The binder, a nanobody, covered a largely helical surface of a DUF721 domain-containing protein from Coxiellaceae, along with a neighbouring loop and short strand. All structures and outcomes here came from prediction, and none was measured.

Target: MQTHDPKSIKQCFQSRSLRLIVQQVRKILAIEKCLNQILPTEIISHYRIVNISQKTLILQLENSALATRVYYLIPHLLEQFTKQKLIGIQKVQCKVCPDFHRVKI

Starting nanobody: QVQLVESGGGLVQAGGSLRLSCAASGFTLSRLSVYWYRQAPGKEREWVAAITGSLNLQEYADSVKGRFTISRDNAKNTVYLQMNSLKPEDTAVYYCYVFIGEDYWGQGTQVTVSA

Predicted complex (target, then binder):
């Protein structure tokens, strides 16, 4: 019987070497602080970072309306990431995940 | 109104343990990165630990790594700092902190570790 809960991303991070996990955590913290400075307050509690790999940031938004709003902000986000030089992010992708509230707009 | 309230501080002997709590009201912590800082008398406030809003990953300052553990209880809208193997050097006021477009600090809770 197939599992209903795709835990693979979380389990991957937790099972990887501690050094790699530690380096990613500091990067995640820096990216979240930068995002929370730029994104409108009503979006801050409605996104989540899914992955940071090969200079690509993947954001999960709870619905398509929020994903569209963040999509229009991506050029500004990338400018701010470049100015800070802390993060090294070159690309942002938005994914919609109905797991939050299972509500479509 | 956003408010953070720390608790759980006190006096403990070296080698002992304490658990600090950071409870939030006026907002939900479950998707926010939460940081613990501390400030010893006559010193600058320094970072101690953080838990990410995404993936609940933890990070620690080198001085506390292996002794302190940060965790989150979403049902209680609370973040904890479990402090084990305490040293006199850990004596400080401990603050929790979040950034939601601007800085939000709690009032702090005193931890005193006696020799």
């Amino acid at each position: 019987m197939q599992t209903h809960d795709p835990k693979s991303i979380k389990q991957c991070f937790q099972s990887r070497s501690l050094r790699l996990i530690v380096q990613q955590v500091r990067k995640i913290l820096a990216i979240e602080k930068c995002l929370n400075q730029i994104l409108p307050t009503e979006i801050i509690s409605h996104y989540r970072i899914v992955n940071i790999s090969q200079k690509t940031l993947i954001l999960q938004l709870e619905n398509s309306a929020l994903a569209t709003r963040v999509y229009y902000l991506i050029p500004h986000l990338l400018e701010q990431f470049t100015k800070q030089k802390l993060i090294g992010i070159q690309k942002v992708q938005c994914k919609v995940c109905p797991d939050f509230h299972r509500v479509k707009i | 109104q956003v408010q953070l309230v720390e608790s759980g501080g006190g006096l403990v002997q070296a080698g002992g343990s304490l658990r600090l709590s950071c409870a939030a009201s006026g907002f939900t912590l479950s998707r926010l990165s939460v940081y613990w800082y501390r400030q010893a008398p006559g010193k600058e406030r320094e970072w101690v630990a953080a838990i990410t809003g995404s993936l609940n990953l933890q990070e620690y300052a080198d001085s506390v790594k292996g002794r302190f553990t940060i965790s989150r209880d979403n049902a209680k809208n609370t973040v904890y700092l479990q402090m084990n193997s305490l040293k006199p050097e850990d004596t400080a006021v401990y603050y929790c902190y979040v950034f939601i477009g601007e800085d939000y600090w709690g009032q702090g809770t005193q931890v005193t570790v006696s020799a």

Residues are numbered sequentially along each chain, not by an antibody scheme, and all mutations were in the binder. At the start, CDR2 lay against the target's helix from Val25 to Glu32, CDR3 met Lys33, Asn36, Gln37 and Ile44, and CDR1 reached Glu32, Ser45 and Phe100. Each mutant was built on and compared with the current lead, initially the starting design.

## Mutant 1: E59W

E59W ranked far worse. In CDR2, Glu59 had rested against the target's Val25 and Arg26 and formed a salt bridge with the arginine. Tryptophan removed the charge and added a bulky ring, either of which might have mattered, but no reliable pose emerged to distinguish them.

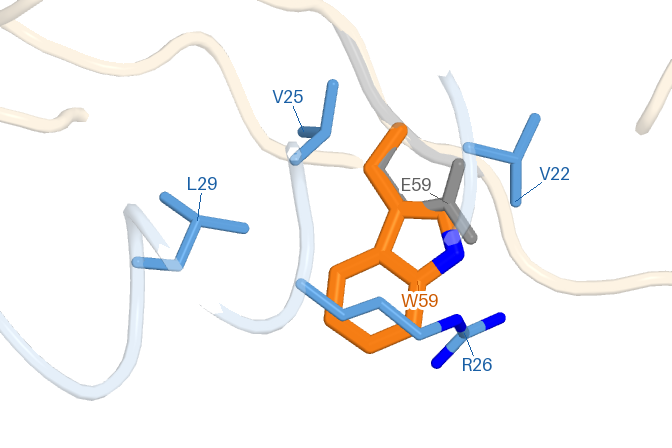
E59W overlaid on the earlier pose near target Val25 and Arg26, with the old side chain gray, the new one orange and target residues blue. Dashes in these pictures mark polar contacts in a single prediction; the text counts only contacts that most of the models share.

## Mutant 2: I51F

I51F was expected to reduce affinity. Ile51 in CDR2 had no consistent contact with the target, and the mutant could not be placed with confidence. Contacts did not explain the loss, though the larger ring may have disturbed the nanobody's own packing.

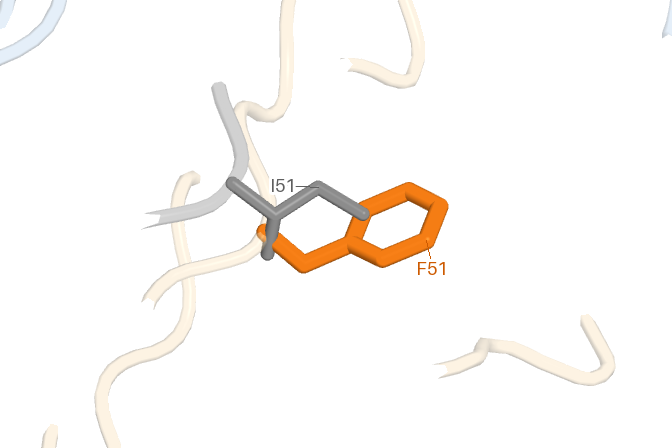
I51F, with no target residue near enough to draw.

## Mutant 3: S33P and G101R

With S33P and G101R together, predicted binding was much stronger. In CDR1, Pro33 packed against the target's Glu32, to which serine had hydrogen-bonded. In CDR3, Arg101 kept glycine's backbone hydrogen bond to target Asn36 and added bonds to the backbone of Ile38 and Leu39. It also packed on Ile44, which the binder's Ile100 stopped touching.

Arginine suits the exposed carbonyls at the end of a helix, and proline can stiffen a loop, but their contributions could not be separated. This mutant became the current lead.

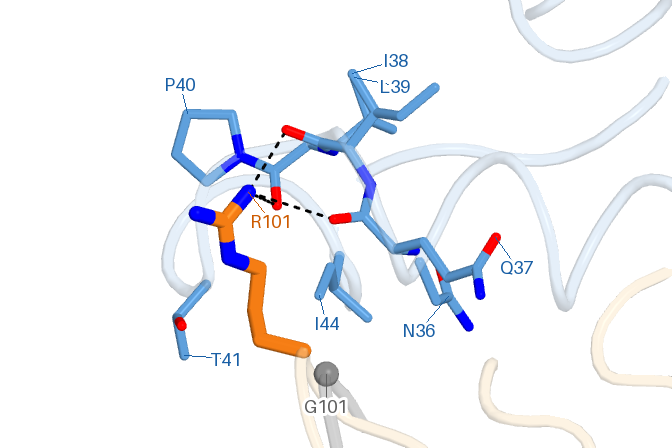
G101R beside target Asn36, Ile38, Leu39 and Ile44.

## Mutant 4: Y35L

Y35L was far inferior by the score. Tyr35 in CDR1 had packed against the target's Leu29, which the shorter leucine only grazed. The binder's Arg101 also exchanged its bond to the Ile38 backbone for one to Thr41. The ring's reach was probably needed to cover Leu29.

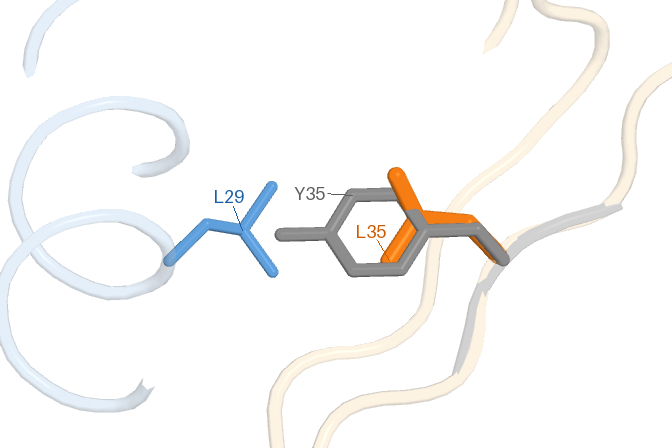
Y35L near target Leu29, with the old binder overlaid on the new pose.

## Mutant 5: L32D

L32D was expected to reduce affinity sharply. Leu32 in CDR1 had only brushed the target's Asn36 and Ile44. Aspartate gained a hydrogen bond to target Ser45, and the binder's Ile100 regained contact with Ile44, so the contacts did not account for the result. Leucine may have supported the loop's shape.

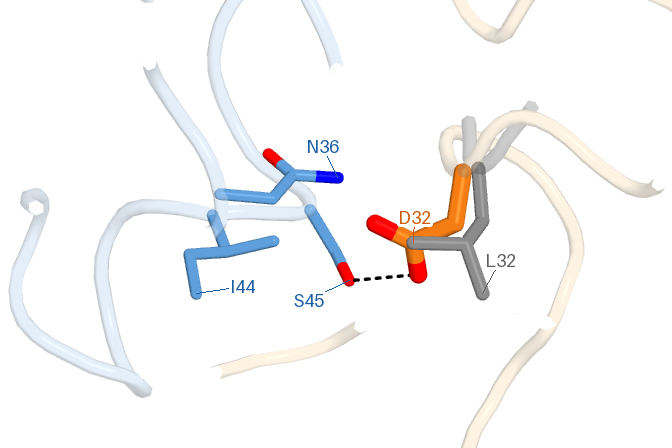
L32D among target Asn36, Ile44 and Ser45.

## Mutant 6: R31K

R31K ranked about level with the current lead and was not kept. Like arginine, lysine at this CDR1 position lay against the target's Ser45 and Phe100. It lost a hydrogen bond to His101 and brought its charge near the target's Arg48, at little apparent cost. The shared packing seemed to matter more than that bond.

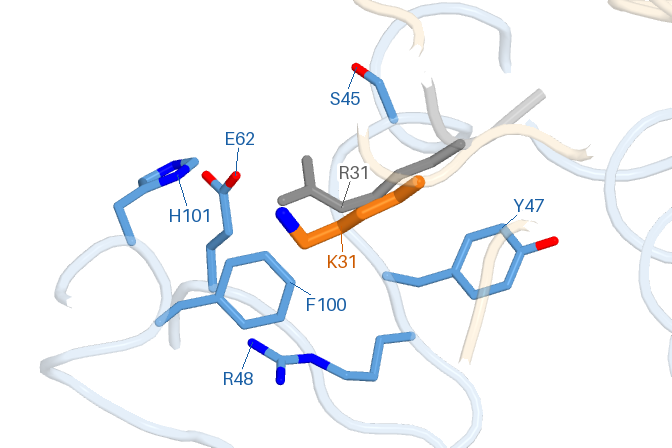
R31K near target Ser45, Arg48, Phe100 and His101.

## Mutant 7: L57F

Predicted binding was essentially unchanged by L57F. Leu57 in CDR2 had packed on the target's Val25, and phenylalanine touched Ile28 as well. Either hydrophobic side chain appeared adequate on this face of the helix, and leucine stayed.

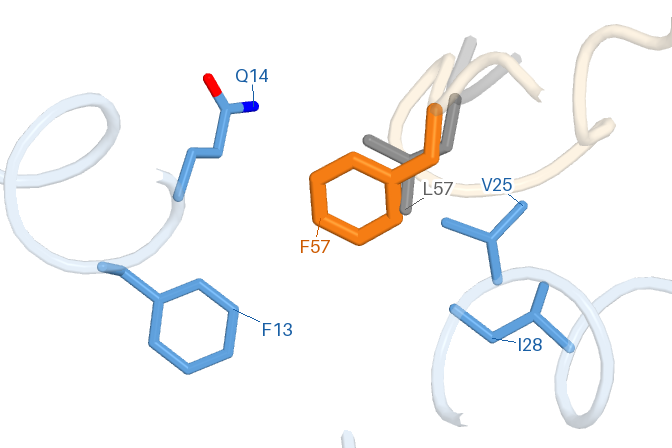
L57F beside target Val25 and Ile28.

## Mutant 8: P33L and T52I

The pair P33L and T52I ranked far worse. Pro33 had sat against the target's Glu32, and Thr52 in CDR2 against Ile28 and Leu29. The mutant had no trustworthy pose. Both replacements were larger and may have crowded the helix, but neither could be blamed individually.

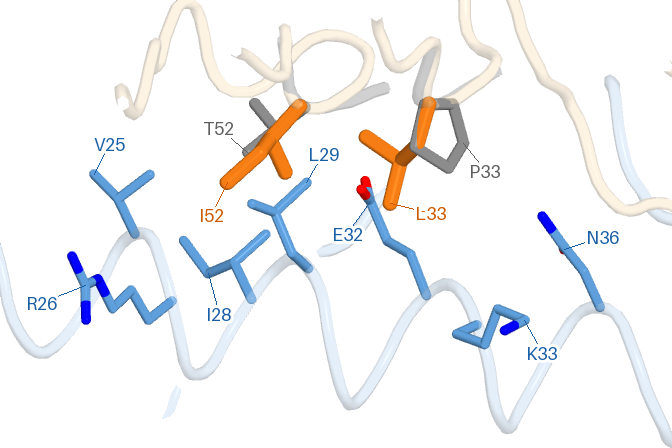
P33L and T52I overlaid on the earlier pose near target Ile28, Leu29 and Glu32.

## Mutant 9: E59Q

E59Q was comparable by the score and was not carried forward. Glutamine gave up the salt bridge with the target's Arg26 but packed against both Arg26 and Val25. The charge therefore looked dispensable, which suggested that tryptophan's bulk or shape had been the problem in mutant 1.

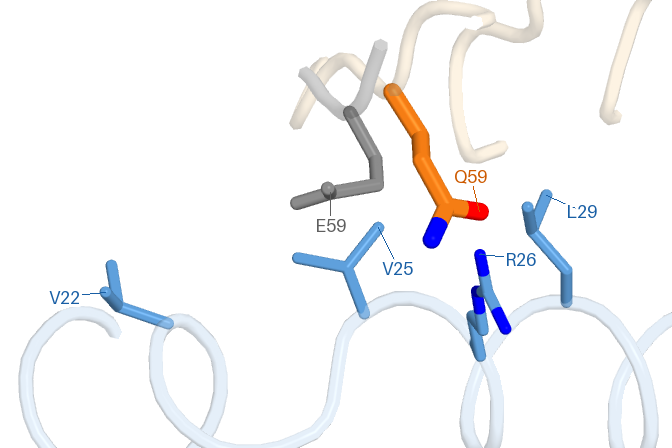
E59Q beside target Val25 and Arg26.

## Mutant 10: L57F and R101M

Combining L57F with R101M made predicted binding much weaker, and the complex could not be modelled confidently. L57F alone had been neutral on the same lead, so R101M was the likelier cause. Methionine is long and flexible, but cannot donate the hydrogen bonds that arginine's side chain offered the backbone of target Ile38 and Leu39.

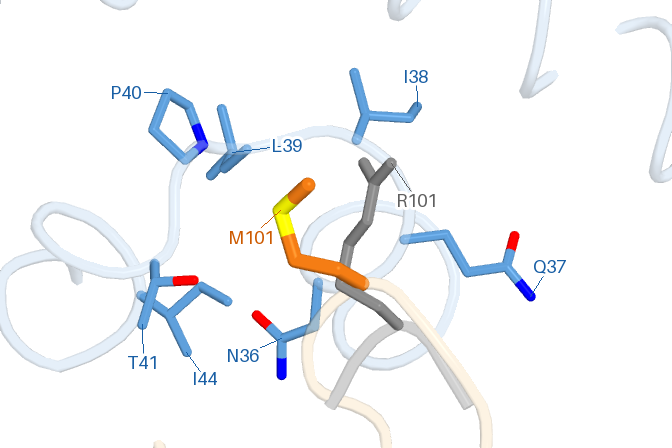
R101M with target Asn36, Ile38, Leu39 and Ile44.

## Mutant 11: R31Q and L32Y

R31Q with L32Y was expected to reduce affinity greatly. Gln31 left the target's Phe100 and His101, packed on Ile44 and Ser45, and made a backbone hydrogen bond to Asn36. Tyr32 pressed on Asn36 and Ile44, which leucine had scarcely reached.

Elsewhere, the binder's Ser54 gained contact with target Arg48, but Val-sized gaps were not the issue so much as a weakened CDR3 footing: Phe99 lost Asn36, and Arg101 lost its bonds to Asn36 and Ile38. The altered CDR1 may have displaced CDR3, though which mutation was responsible remained unclear.

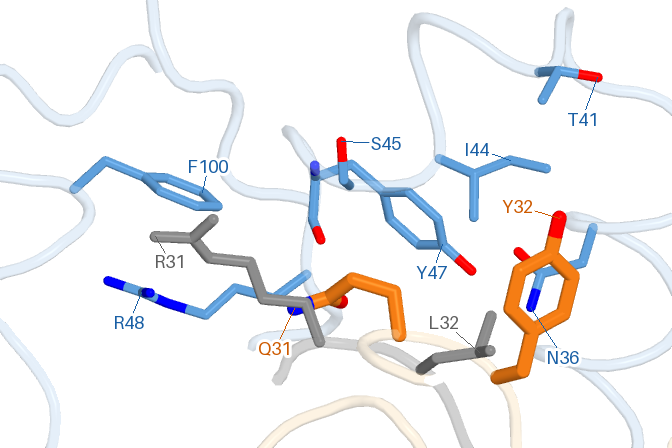
R31Q and L32Y near target Asn36, Ile44, Ser45 and Phe100.

## Mutant 12: L55F

L55F ranked better and became the current lead. Leu55 in CDR2 had made no steady contact, whereas phenylalanine packed against Ile49 and Val50 on the target's strand. The larger, flat side chain apparently reached a hydrophobic patch that leucine had left uncovered.

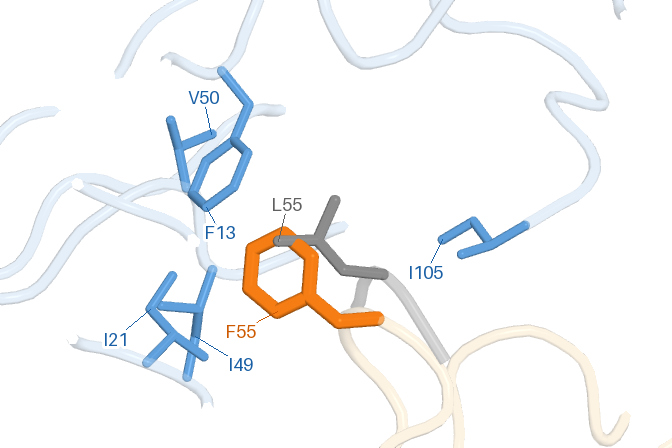
L55F near target Phe13, Ile21, Ile49, Val50 and Ile105.

## Mutant 13: F99V

F99V was expected to enhance affinity and was carried forward as the current lead. In CDR3, valine touched the same target residues as phenylalanine: Lys33, Asn36 and Gln37. The gains lay in CDR1, with new hydrogen bonds from Ser30's backbone to target Ser45, from Arg31 to the Ser45 backbone, and from Tyr35 to the Leu29 backbone. The binder's Phe55 lost contact with Ile49. A smaller side chain at 99 may have let the nanobody settle closer.

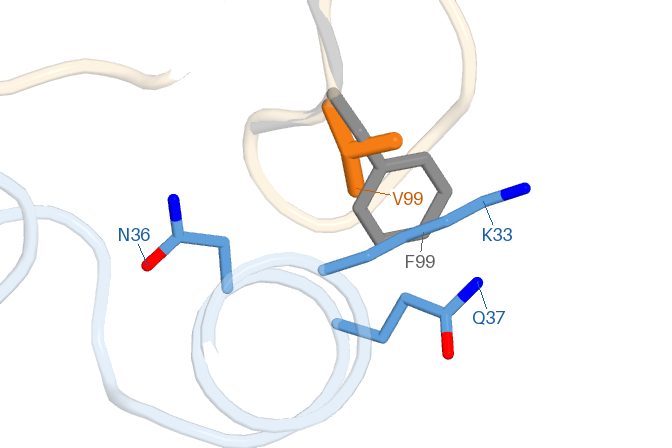
F99V against target Lys33, Asn36 and Gln37.

## Mutant 14: S30E and Q58A

S30E and Q58A together left predicted binding about the same, and neither was kept. Glu30 retained the hydrogen bond to target Ser45, which used the binder's backbone and so needed no particular side chain. In CDR2, Ala58 only skimmed the target's Val25, as glutamine had.

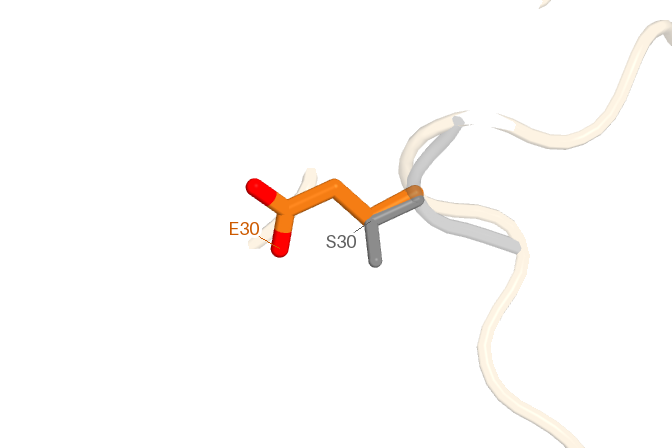
S30E, with no target residue within drawing range.

## Mutant 15: S54Y

S54Y was inferior by the score. Ser54 in CDR2 had hydrogen-bonded to the target's Glu32 through both backbone and side chain, bonded to the Ile49 backbone, and packed on Arg48 and Ile49. Tyrosine kept only the Arg48 contact, reaching instead to Phe100 and the Ser45 backbone.

The binder's Ser30 and Arg31 lost their bonds to Ser45, and Tyr35 lost its packing on Leu29, although Glu59 gained contact there. The ring was probably too large for the polar niche that serine filled.

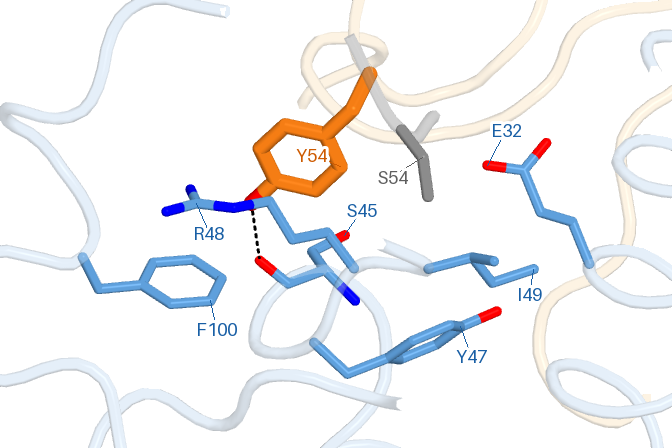
S54Y among target Glu32, Ser45, Arg48, Ile49 and Phe100.

## Mutant 16: S54K

Predicted binding was far weaker with S54K. Lysine also lost the bonds to target Glu32 and Ile49, and it lay against the like-charged Arg48. The binder's Ser30, Arg31 and Phe55 lost contacts with Ser45, Phe100 and Phe13, respectively. Charge repulsion on top of a poor fit could explain why lysine fared worse than tyrosine.

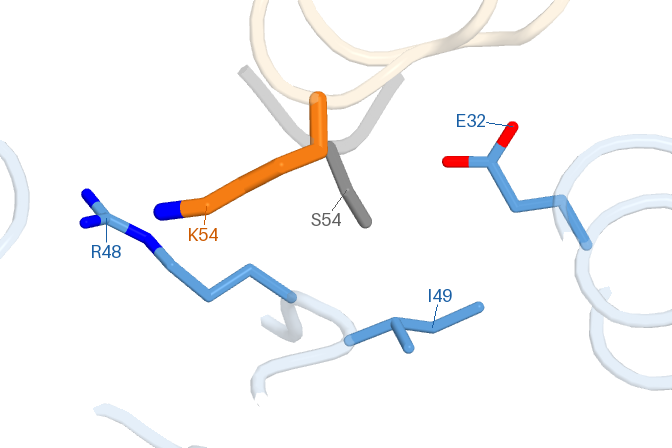
S54K near target Glu32, Arg48 and Ile49.

## Mutant 17: S30E

S30E alone ranked much the same as the current lead and was not adopted. This time Glu30 made only glancing contact with target Ser45 in place of the backbone bond, and the binder's Phe55 lost touch with Leu18. Neither contact appeared essential.

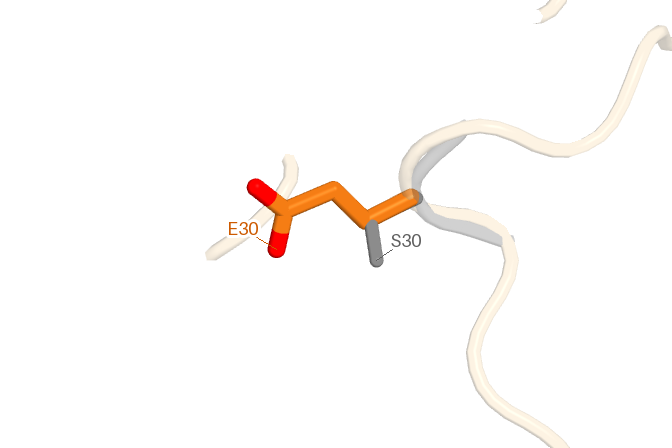
S30E as a single mutation, with no target residue close enough to show.

## Mutant 18: T52Y and G53R

T52Y with G53R was far inferior by the score and gave no dependable pose. Thr52 had packed on the target's Ile28 and Leu29, while Gly53's backbone hydrogen-bonded to Glu32. Two large side chains probably could not fit where CDR2 ran so close to the helix, but their separate effects were unknown.

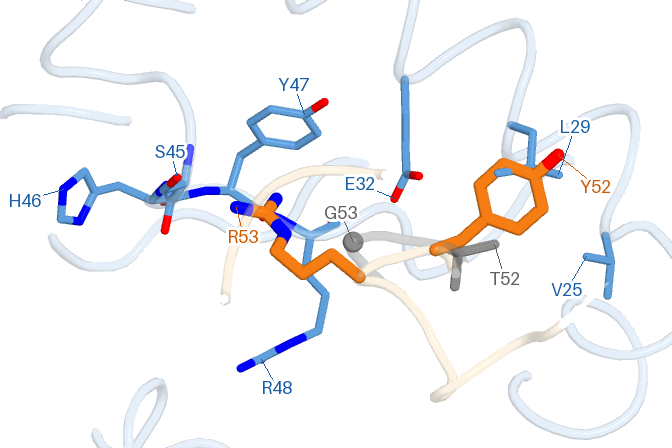
T52Y and G53R overlaid on the earlier pose near target Val25, Leu29, Glu32 and Arg48.

## The final design

The best design was mutant 13, carrying S33P, L55F, F99V and G101R. It ranked far better than the start and had a confidently predicted interface.

Final nanobody: QVQLVESGGGLVQAGGSLRLSCAASGFTLSRLPVYWYRQAPGKEREWVAAITGSFNLQEYADSVKGRFTISRDNAKNTVYLQMNSLKPEDTAVYYCYVVIREDYWGQGTQVTVSA

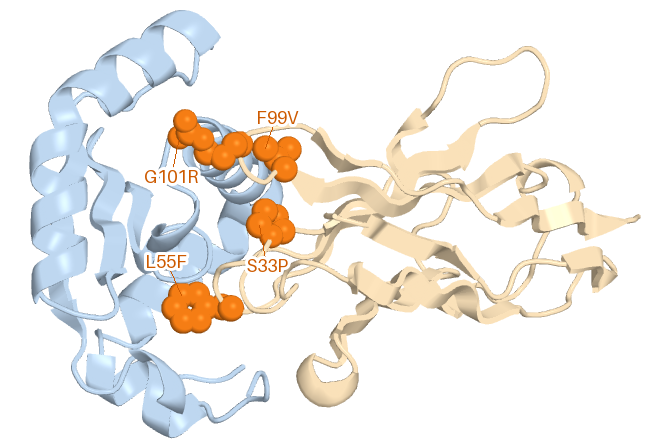
The final complex, with the target pale blue, the binder pale orange and side chains that differ from the start as orange spheres.

## What the predictions favored

Along the target's helix, the predictions favored an aromatic Tyr35 over Leu29 and a compact Thr52, Gly53 and Ser54 around Ile28, Leu29 and Glu32, with serine also bonding to the Ile49 backbone. They favored an aromatic at binder position 55, which in the final model met the hydrophobic patch of target Phe13, Leu18, Ile21, Val50, Val103 and Ile105. In CDR3, they preferred a small hydrophobic residue at 99 and arginine at 101 to bond to the backbone of target Ile38 and Leu39. Pro33 accompanied that arginine and was never tested alone.

There was latitude at binder positions 30 (Ser or Glu), 31 (Arg or Lys), 57 (Leu or Phe) and 59 (Glu or Gln). The changes to avoid were added bulk at 51, 54 or 59, paired enlargements involving 52, a positive charge at 54 beside the target's Arg48, leucine at 35, aspartate at 32, and a CDR1 that encroached on CDR3's contacts with Asn36.